Client: Which surface of the target, a MoaD/ThiS family protein from unclassified Chloroflexota, does this nanobody cover?

Target: MIFHMTKEDVVHLTVEFTGIAKDIAGQKEILIEMASEDTYHHVVSRLAELYPNLVNILIAPDKKNFLSSNLFIINDEMTEPIFIMDKHPRDGDRLTLLSVMTGG

Starting nanobody: QVQLVESGGGLVQPGGSLRLSCAASGSISGLALIGWYRQAPGEQRESVASMNSRGKPSYADSVKGRFTISRDNAKNTVALQMNSLKPEDTAVYYCHAYEKRGDELFEYWGQGTQVTVSS

Folding the sequences together gives this model.
């Protein structure tokens, strides 16, 4: 199902990919449009639609959550998905998706 | 390489308090994120609280208002003050950190300290 939003309700979010996710997406970043009422769960679902091959790499099989091994930078602040998934992206936000390696 | 060592766990009655401490072998001011995870028996490990390199804390909803994360750069420690403890807080608590090296993040875990909330 394809869904259209009015200009007044649109939030623009830049998503930057790193590491393997960048290779799979085939680009460094993408600008996506979200509704003002959307949460980061909806952002995950939108990314799963645009990049199905990120499922099980960056995106959990439910297509509503990032895998727990990922971290975000949102406008220069690092955070973990658990702390933001029910929050709403703001217009002009930049989300950088990071993958984690085991230390040592 | 970063090594993390927890202390301060124990047995406490519901409504009690504990303060966990994590000592790091490397400077904590250089870590991208440092904080606490917990794992109850039969459960997946979950993030409880964390602090980024700018000192901004984040908390799981289940602990907001009860737990406080803080750091002391001079002592190279991070602490978790846990107030109003509930039986549901019973878990092994792990100090955890991310170190950013270029475009990569490296993850470090402590050995864990047991917190038991029981009458």
């Amino acid at each position: 199902m394809i869904f259209h939003m009015t200009k007044e309700d649109v939030v623009h979010l830049t998503v930057e990919f790193t590491g393997i996710a960048k290779d799979i997406a085939g680009q460094k970043e993408i600008l996506i449009e979200m509704a003002s009422e959307d949460t980061y769960h909806h952002v995950v679902s939108r990314l799963a639609e645009l990049y199905p091959n990120l499922v099980n790499i960056l995106i959990a099989p439910d297509k509503k959550n990032f895998l727990s091994s990922n971290l975000f930078i949102i406008n220069d602040e690092m955070t973990e998905p658990i702390f933001i998934m029910d929050k709403h992206p703001r217009d002009g936000d930049r989300l950088t998706l990071l993958s984690v390696m085991t230390g040592g | 390489q970063v090594q993390l060592v927890e202390s301060g766990g124990g047995l406490v009655q519901p409504g009690g308090s504990l303060r966990l401490s994590c000592a790091a072998s490397g400077s904590i001011s250089g870590l991208a994120l440092i904080g606490w995870y917990r794992q109850a028996p039969g459960e997946q490990r979950e993030s409880v609280a964390s602090m980024n390199s700018r000192g901004k804390p984040s908390y799981a909803d289940s602990v907001k208002g009860r737990f406080t994360i803080s750091r002391d750069n001079a002592k190279n420690t991070v602490a978790l003050q846990m107030n109003s403890l509930k039986p549901e807080d019973t878990a092994v608590y792990y100090c955890h950190a991310y170190e950013k090296r270029g475009d990569e993040l490296f993850e470090y875990w402590g050995q864990g300290t047991q917190v038991t909330v029981s009458s």

Consultant: Numbering each chain sequentially, it covers the target's hydrophobic Leu71, Met78, Leu98 and Val100, the stretch from Met101 to Gly103, and a flank bearing Glu77, Glu80 and Phe83. Every structure and effect here is computed, with no binding measurements behind it. Each step mutates the parent sequence, the best nanobody so far.

Client: What happens to binding with Ala32 to Leu and Leu33 to Ile, in CDR1?

Consultant: It is predicted to deteriorate. In the parent, both residues touch the target's Met78, and Leu33 also reaches Leu71. The variant has no reliable placement, so its contacts cannot explain the loss.

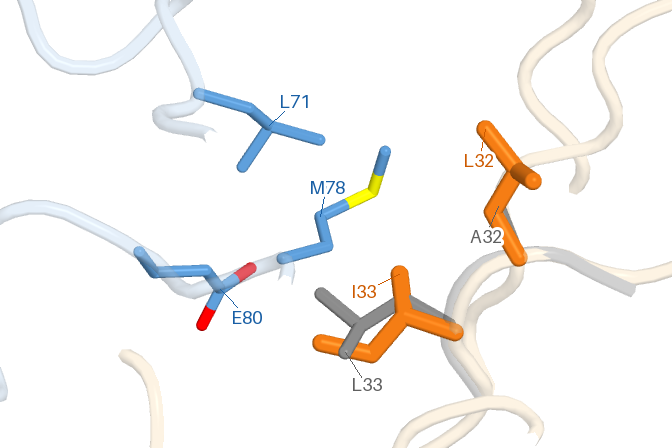
Ala32 to Leu and Leu33 to Ile, overlaid on the parent's pose near Leu71, Met78 and Glu80, with old side chains gray, new ones orange and target residues blue. Dashes in these pictures mark polar contacts in a single prediction; a bond that most other predictions lack is treated as absent in the text.

Client: Does Tyr108 to Gly, in CDR3, retain, exceed or fall short of the parent's binding?

Consultant: It falls short in the prediction. Tyr108 rests against the target's Gly103, and the variant cannot be positioned with confidence. Glycine may give up useful packing and loosen the loop.

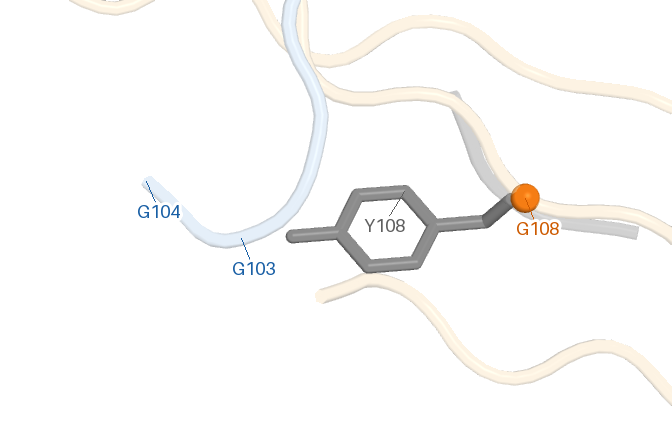
Tyr108 to Gly, near the target's Gly103 and Gly104.

Client: How would you classify binding with Arg54 to Gln, in CDR2, plus Tyr108 to Leu?

Consultant: As a predicted decrease. Arg54 only grazes the target's Asp76 and Glu77, and the variant's placement is again uncertain. Losing a positive charge beside those acids could matter, as could losing the ring over Gly103.

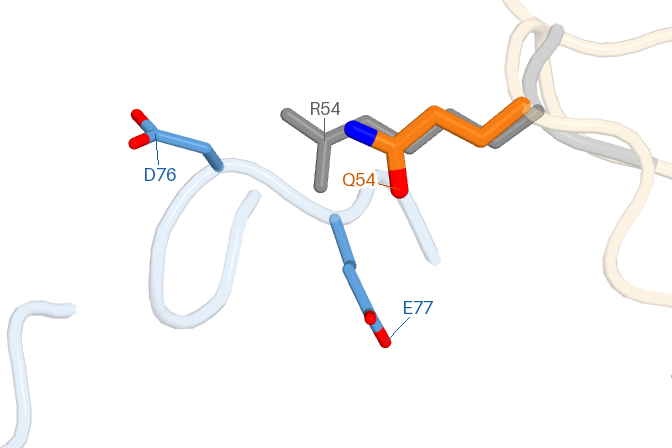
Arg54 to Gln, near the target's Asp76 and Glu77.

Client: True or false: Glu104 to Tyr with Phe106 to Trp, in CDR3, costs some binding.

Consultant: False; a large gain is predicted. Both old residues touch the target's Met101. Tyr104 keeps that contact and adds Ser99, while Trp106 adds Thr102 to Met101 and Gly103. The larger rings plausibly cover this stretch better, though neither can take the credit alone.

Elsewhere, the binder's Arg54 settles against Glu77 and its Tyr98 against Met78, while Leu33 leaves Leu71, Ser47 loses its hydrogen bond to Glu80, and Lys56 its salt bridge to Glu77. Both mutations enter the parent sequence.

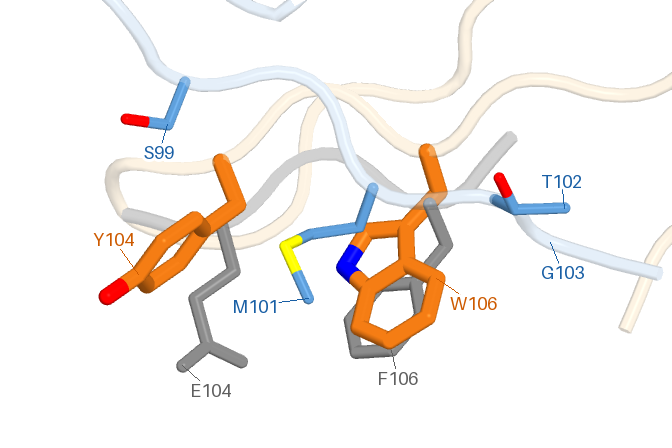
Glu104 to Tyr and Phe106 to Trp, beside the target's Ser99, Met101, Thr102 and Gly103.

Client: Does Glu99 to Tyr, in CDR3, reduce binding?

Consultant: No, it is predicted to increase it. Neither residue touches the target consistently, so the contacts offer no explanation; an effect on the loop's shape is one possibility. Tyr99 joins the parent sequence.

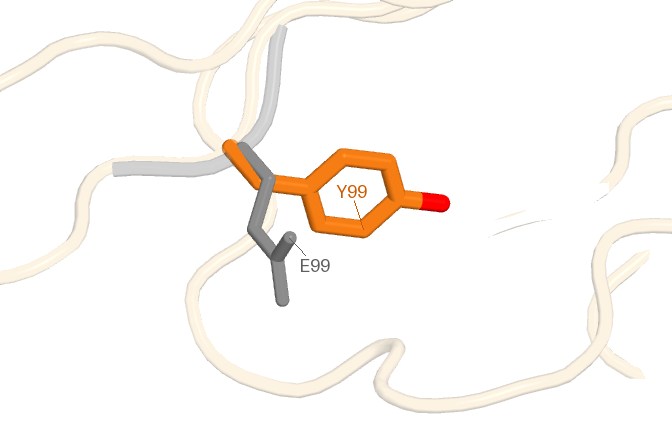
Glu99 to Tyr, with no target residue near enough to draw.

Client: Is Ala32 to Leu on its own an improvement?

Consultant: No, the prediction is a regression. Leucine touches the target's Met78 just as alanine does, while the binder's framework Ser47 loses touch with Phe83. The extra bulk may shift the binder without finding a new partner.

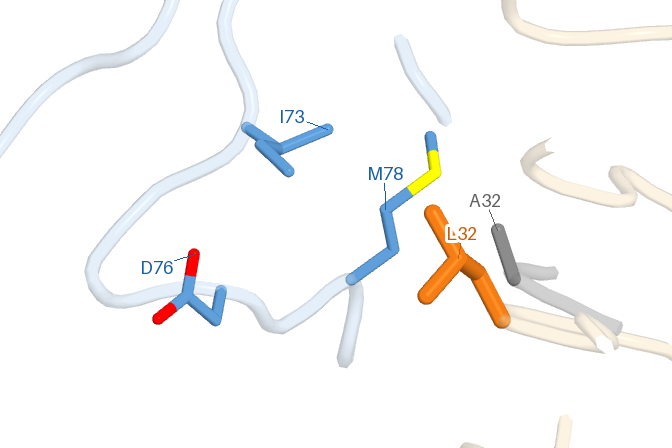
Ala32 to Leu, near the target's Ile73, Asp76 and Met78.

Client: What happens with Leu105 to Ile, in CDR3?

Consultant: Predicted binding deteriorates sharply. Leu105 nestles among the target's Leu71, Met78, Leu98 and Val100, with backbone hydrogen bonds to Ser99 and Met101. Isoleucine loses Leu71 and the Ser99 bond; the binder's Lys100 also leaves Leu98, and its Asp103 leaves Thr18. Branching closer to the backbone probably fits this hollow poorly.

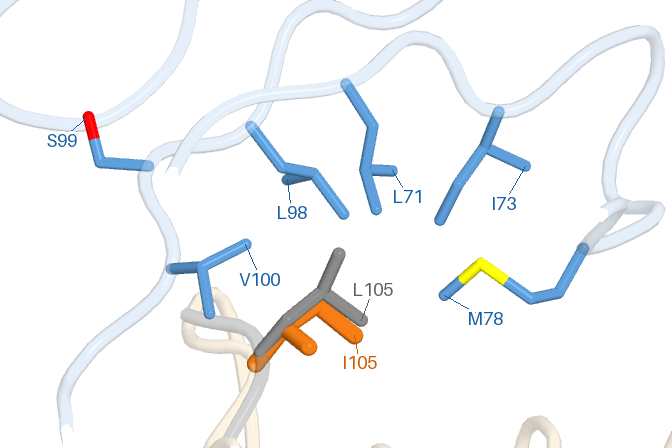
Leu105 to Ile, among the target's Leu71, Met78, Leu98, Ser99 and Val100.

Client: How does Ser58 to Tyr, in CDR2, with Lys100 to Arg, in CDR3, compare with the parent?

Consultant: It is expected to retain about the same binding. Position 58 trades the target's Phe83 for Glu80, and position 100 keeps Leu98 but loses Ile73. Other contacts form, including a hydrogen bond from the binder's Asn52 to the Met78 backbone, while some lapse, including Tyr98 against Leu71. These may cancel out, and the parent stays as it is.

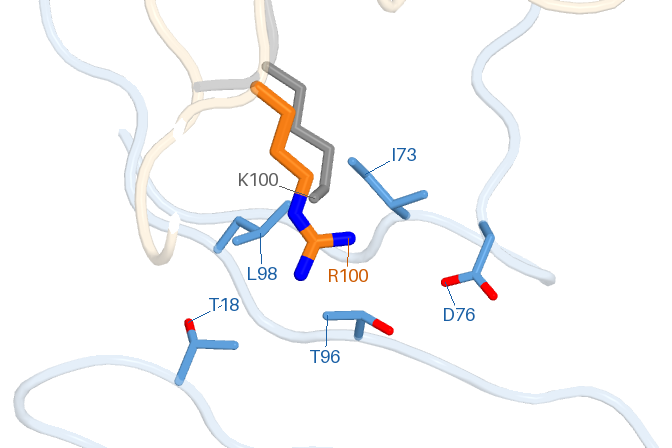
Lys100 to Arg, near the target's Ile73 and Leu98.

Client: Is binding increased, decreased or unchanged by Tyr59 to Trp, in CDR2, with Glu107 to Val, in CDR3?

Consultant: Decreased, by prediction. Either ring at 59 merely brushes the target's Phe83. Valine preserves glutamate's contact with Val100 and the backbone hydrogen bonds to Met101 and Gly103. The binder's Asn52 and His96 even gain hydrogen bonds, so the contacts leave this loss unexplained.

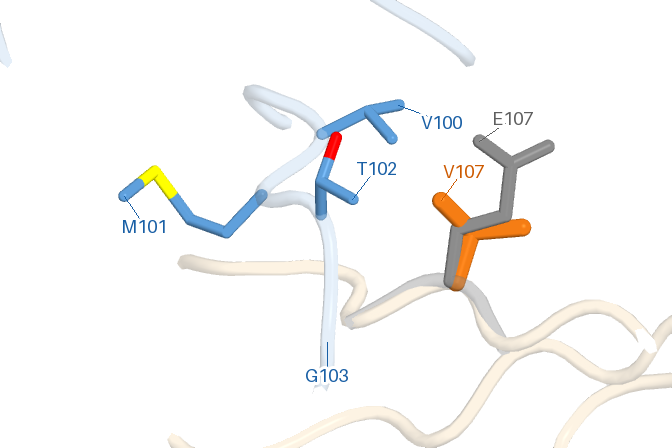
Glu107 to Val, beside the target's Val100, Met101, Thr102 and Gly103.

Client: Would Ser50 to Arg, in CDR2, cost the binder some binding?

Consultant: Yes, a large loss is predicted. Serine lies just within reach of the target's Glu80 and Phe83. Arginine hydrogen-bonds to the Met78 backbone, but the binder's Leu33 leaves Glu80, Ser58 leaves Phe83, and Arg54 loses the salt bridge it now makes with Glu77. The long side chain seems to crowd this flank.

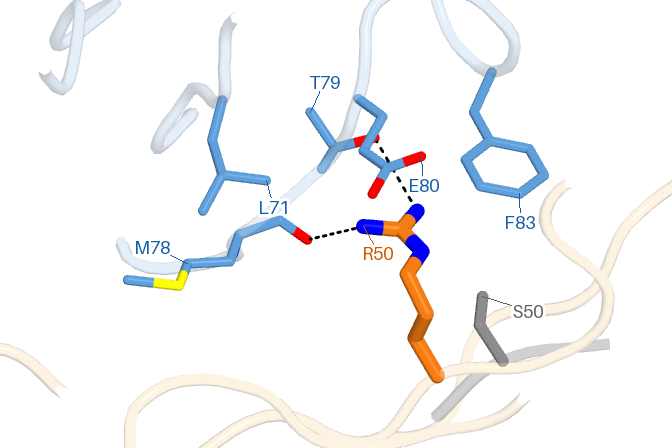
Ser50 to Arg, near the target's Met78, Glu80 and Phe83.

Client: Does Glu107 to His reduce binding?

Consultant: Yes, greatly, in the prediction. Histidine keeps glutamate's contacts and adds packing and a hydrogen bond with the target's Thr102, so contacts do not account for it. Valine also removes the negative charge here, which suggests that charge may matter.

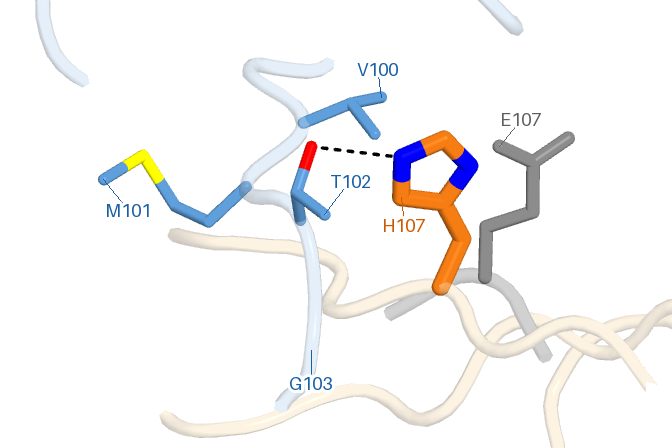
Glu107 to His, beside the target's Val100, Met101, Thr102 and Gly103.

Client: Does Asp103 to Leu, in CDR3, improve binding?

Consultant: No, it is a large predicted regression. Aspartate lies against the target's Thr18, whereas the leucine variant has no dependable placement. Aspartate often stabilizes turns, so it may help shape this loop.

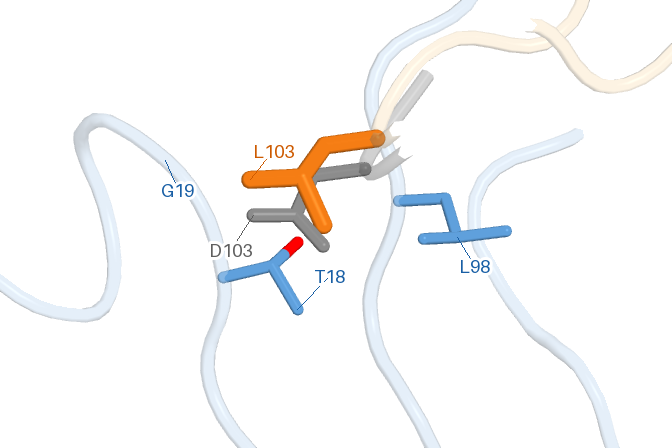
Asp103 to Leu, near the target's Thr18, Gly19 and Leu98.

Client: What does Ser58 to Asn do to binding?

Consultant: It is expected to deteriorate markedly. Asparagine still touches the target's Phe83, but the binder's Arg54 loses its salt bridge to Glu77 and its Lys100 leaves Ile73. Size alone is an unlikely cause, since the earlier variant with tyrosine here holds level.

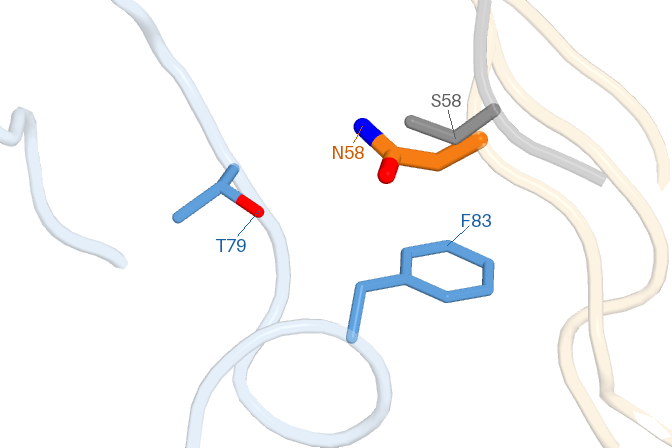
Ser58 to Asn, near the target's Thr79 and Phe83.

Client: Does Pro57 to Leu with Ser58 to Tyr match, exceed or fall short of the parent?

Consultant: Its predicted binding falls far short. Neither residue at 57 has a lasting target contact. Tyr58 keeps Phe83 and adds Thr79, and the binder's Asn52 bonds to the Met78 backbone, but Arg54's salt bridge goes. Proline may brace CDR2, although no variant tests it alone.

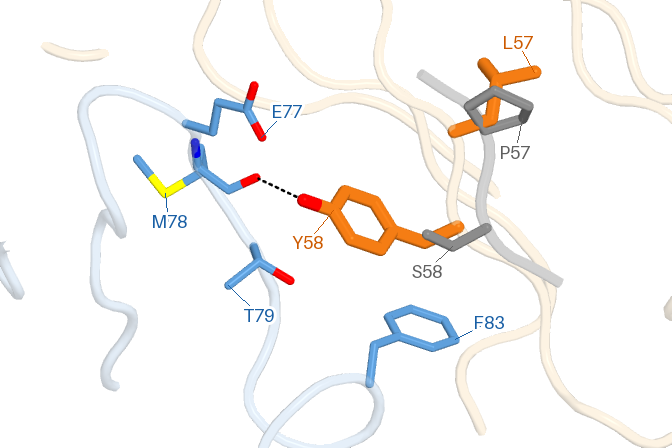
Pro57 to Leu and Ser58 to Tyr, near the target's Glu77, Thr79 and Phe83.

Client: How would you classify Ser58 to Lys with His96 to Phe, at the base of CDR3?

Consultant: As a large predicted decrease. Lys58 keeps the target's Phe83 and forms a salt bridge with Glu77, while Arg54 loses its own, perhaps through competition. Either residue at 96 only skims Glu80. The binder's Asp103 gains a salt bridge to Lys22, but its Tyr37 and Ser47 lose their packing against Glu80 and Phe83, respectively. The two mutations' effects cannot be separated.

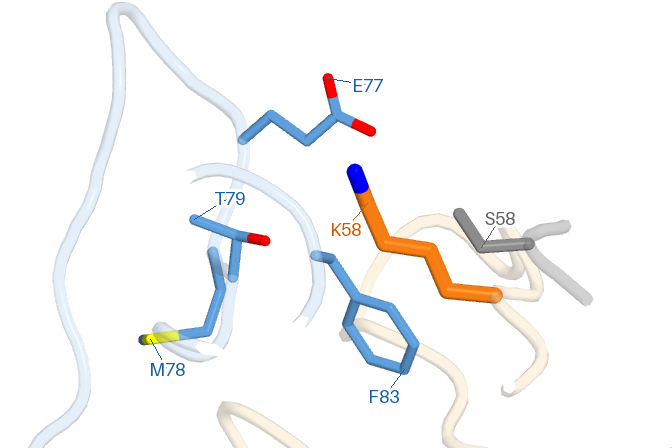
Ser58 to Lys, near the target's Glu77 and Phe83.

Client: True or false: Ala32 to Phe with Tyr98 to Phe, in CDR3, costs binding.

Consultant: True; the computed loss is large. Position 32 moves from the target's Met78 to Ile73, and position 98 keeps Val100 but loses Leu71 and Met78. Binder contacts with Glu80 and Phe83 lapse too. Bulk at 32 would fit the leucine result, but the missing hydroxyl at 98 may contribute.

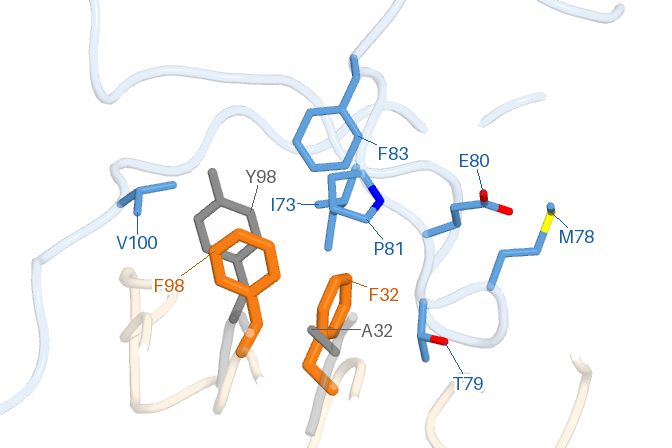
Ala32 to Phe and Tyr98 to Phe, near the target's Ile73, Met78 and Val100.

Client: Which design comes out best overall?

Consultant: The one carrying Glu99 to Tyr, Glu104 to Tyr and Phe106 to Trp. Its interface is modelled with confidence, and it is predicted to bind far better than the starting nanobody.

Final nanobody: QVQLVESGGGLVQPGGSLRLSCAASGSISGLALIGWYRQAPGEQRESVASMNSRGKPSYADSVKGRFTISRDNAKNTVALQMNSLKPEDTAVYYCHAYYKRGDYLWEYWGQGTQVTVSS

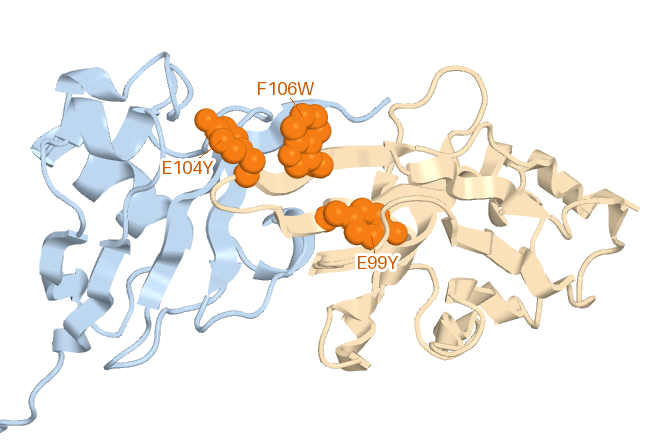
The final complex, with the target pale blue, the binder pale orange and side chains that differ from the start as orange spheres.

Client: What does this target want from a binder?

Consultant: The predictions favor a CDR3 that pairs its backbone with the target's Ser99, Met101 and Gly103, and sets Leu105 and Tyr98 against the hydrophobic patch around Leu71, Met78 and Val100. They favor large aromatics at binder positions 104 and 106, taken together, and tyrosine at 99 and 108. Asp103 and Glu107 are best kept, along with small residues at 32 and 50, and Arg54 facing the target's Glu77. No variant at 58 beats serine.

They disfavor isoleucine at 105, crowding near the target's Met78 and Glu80, and trading established contacts for a new hydrogen bond or salt bridge.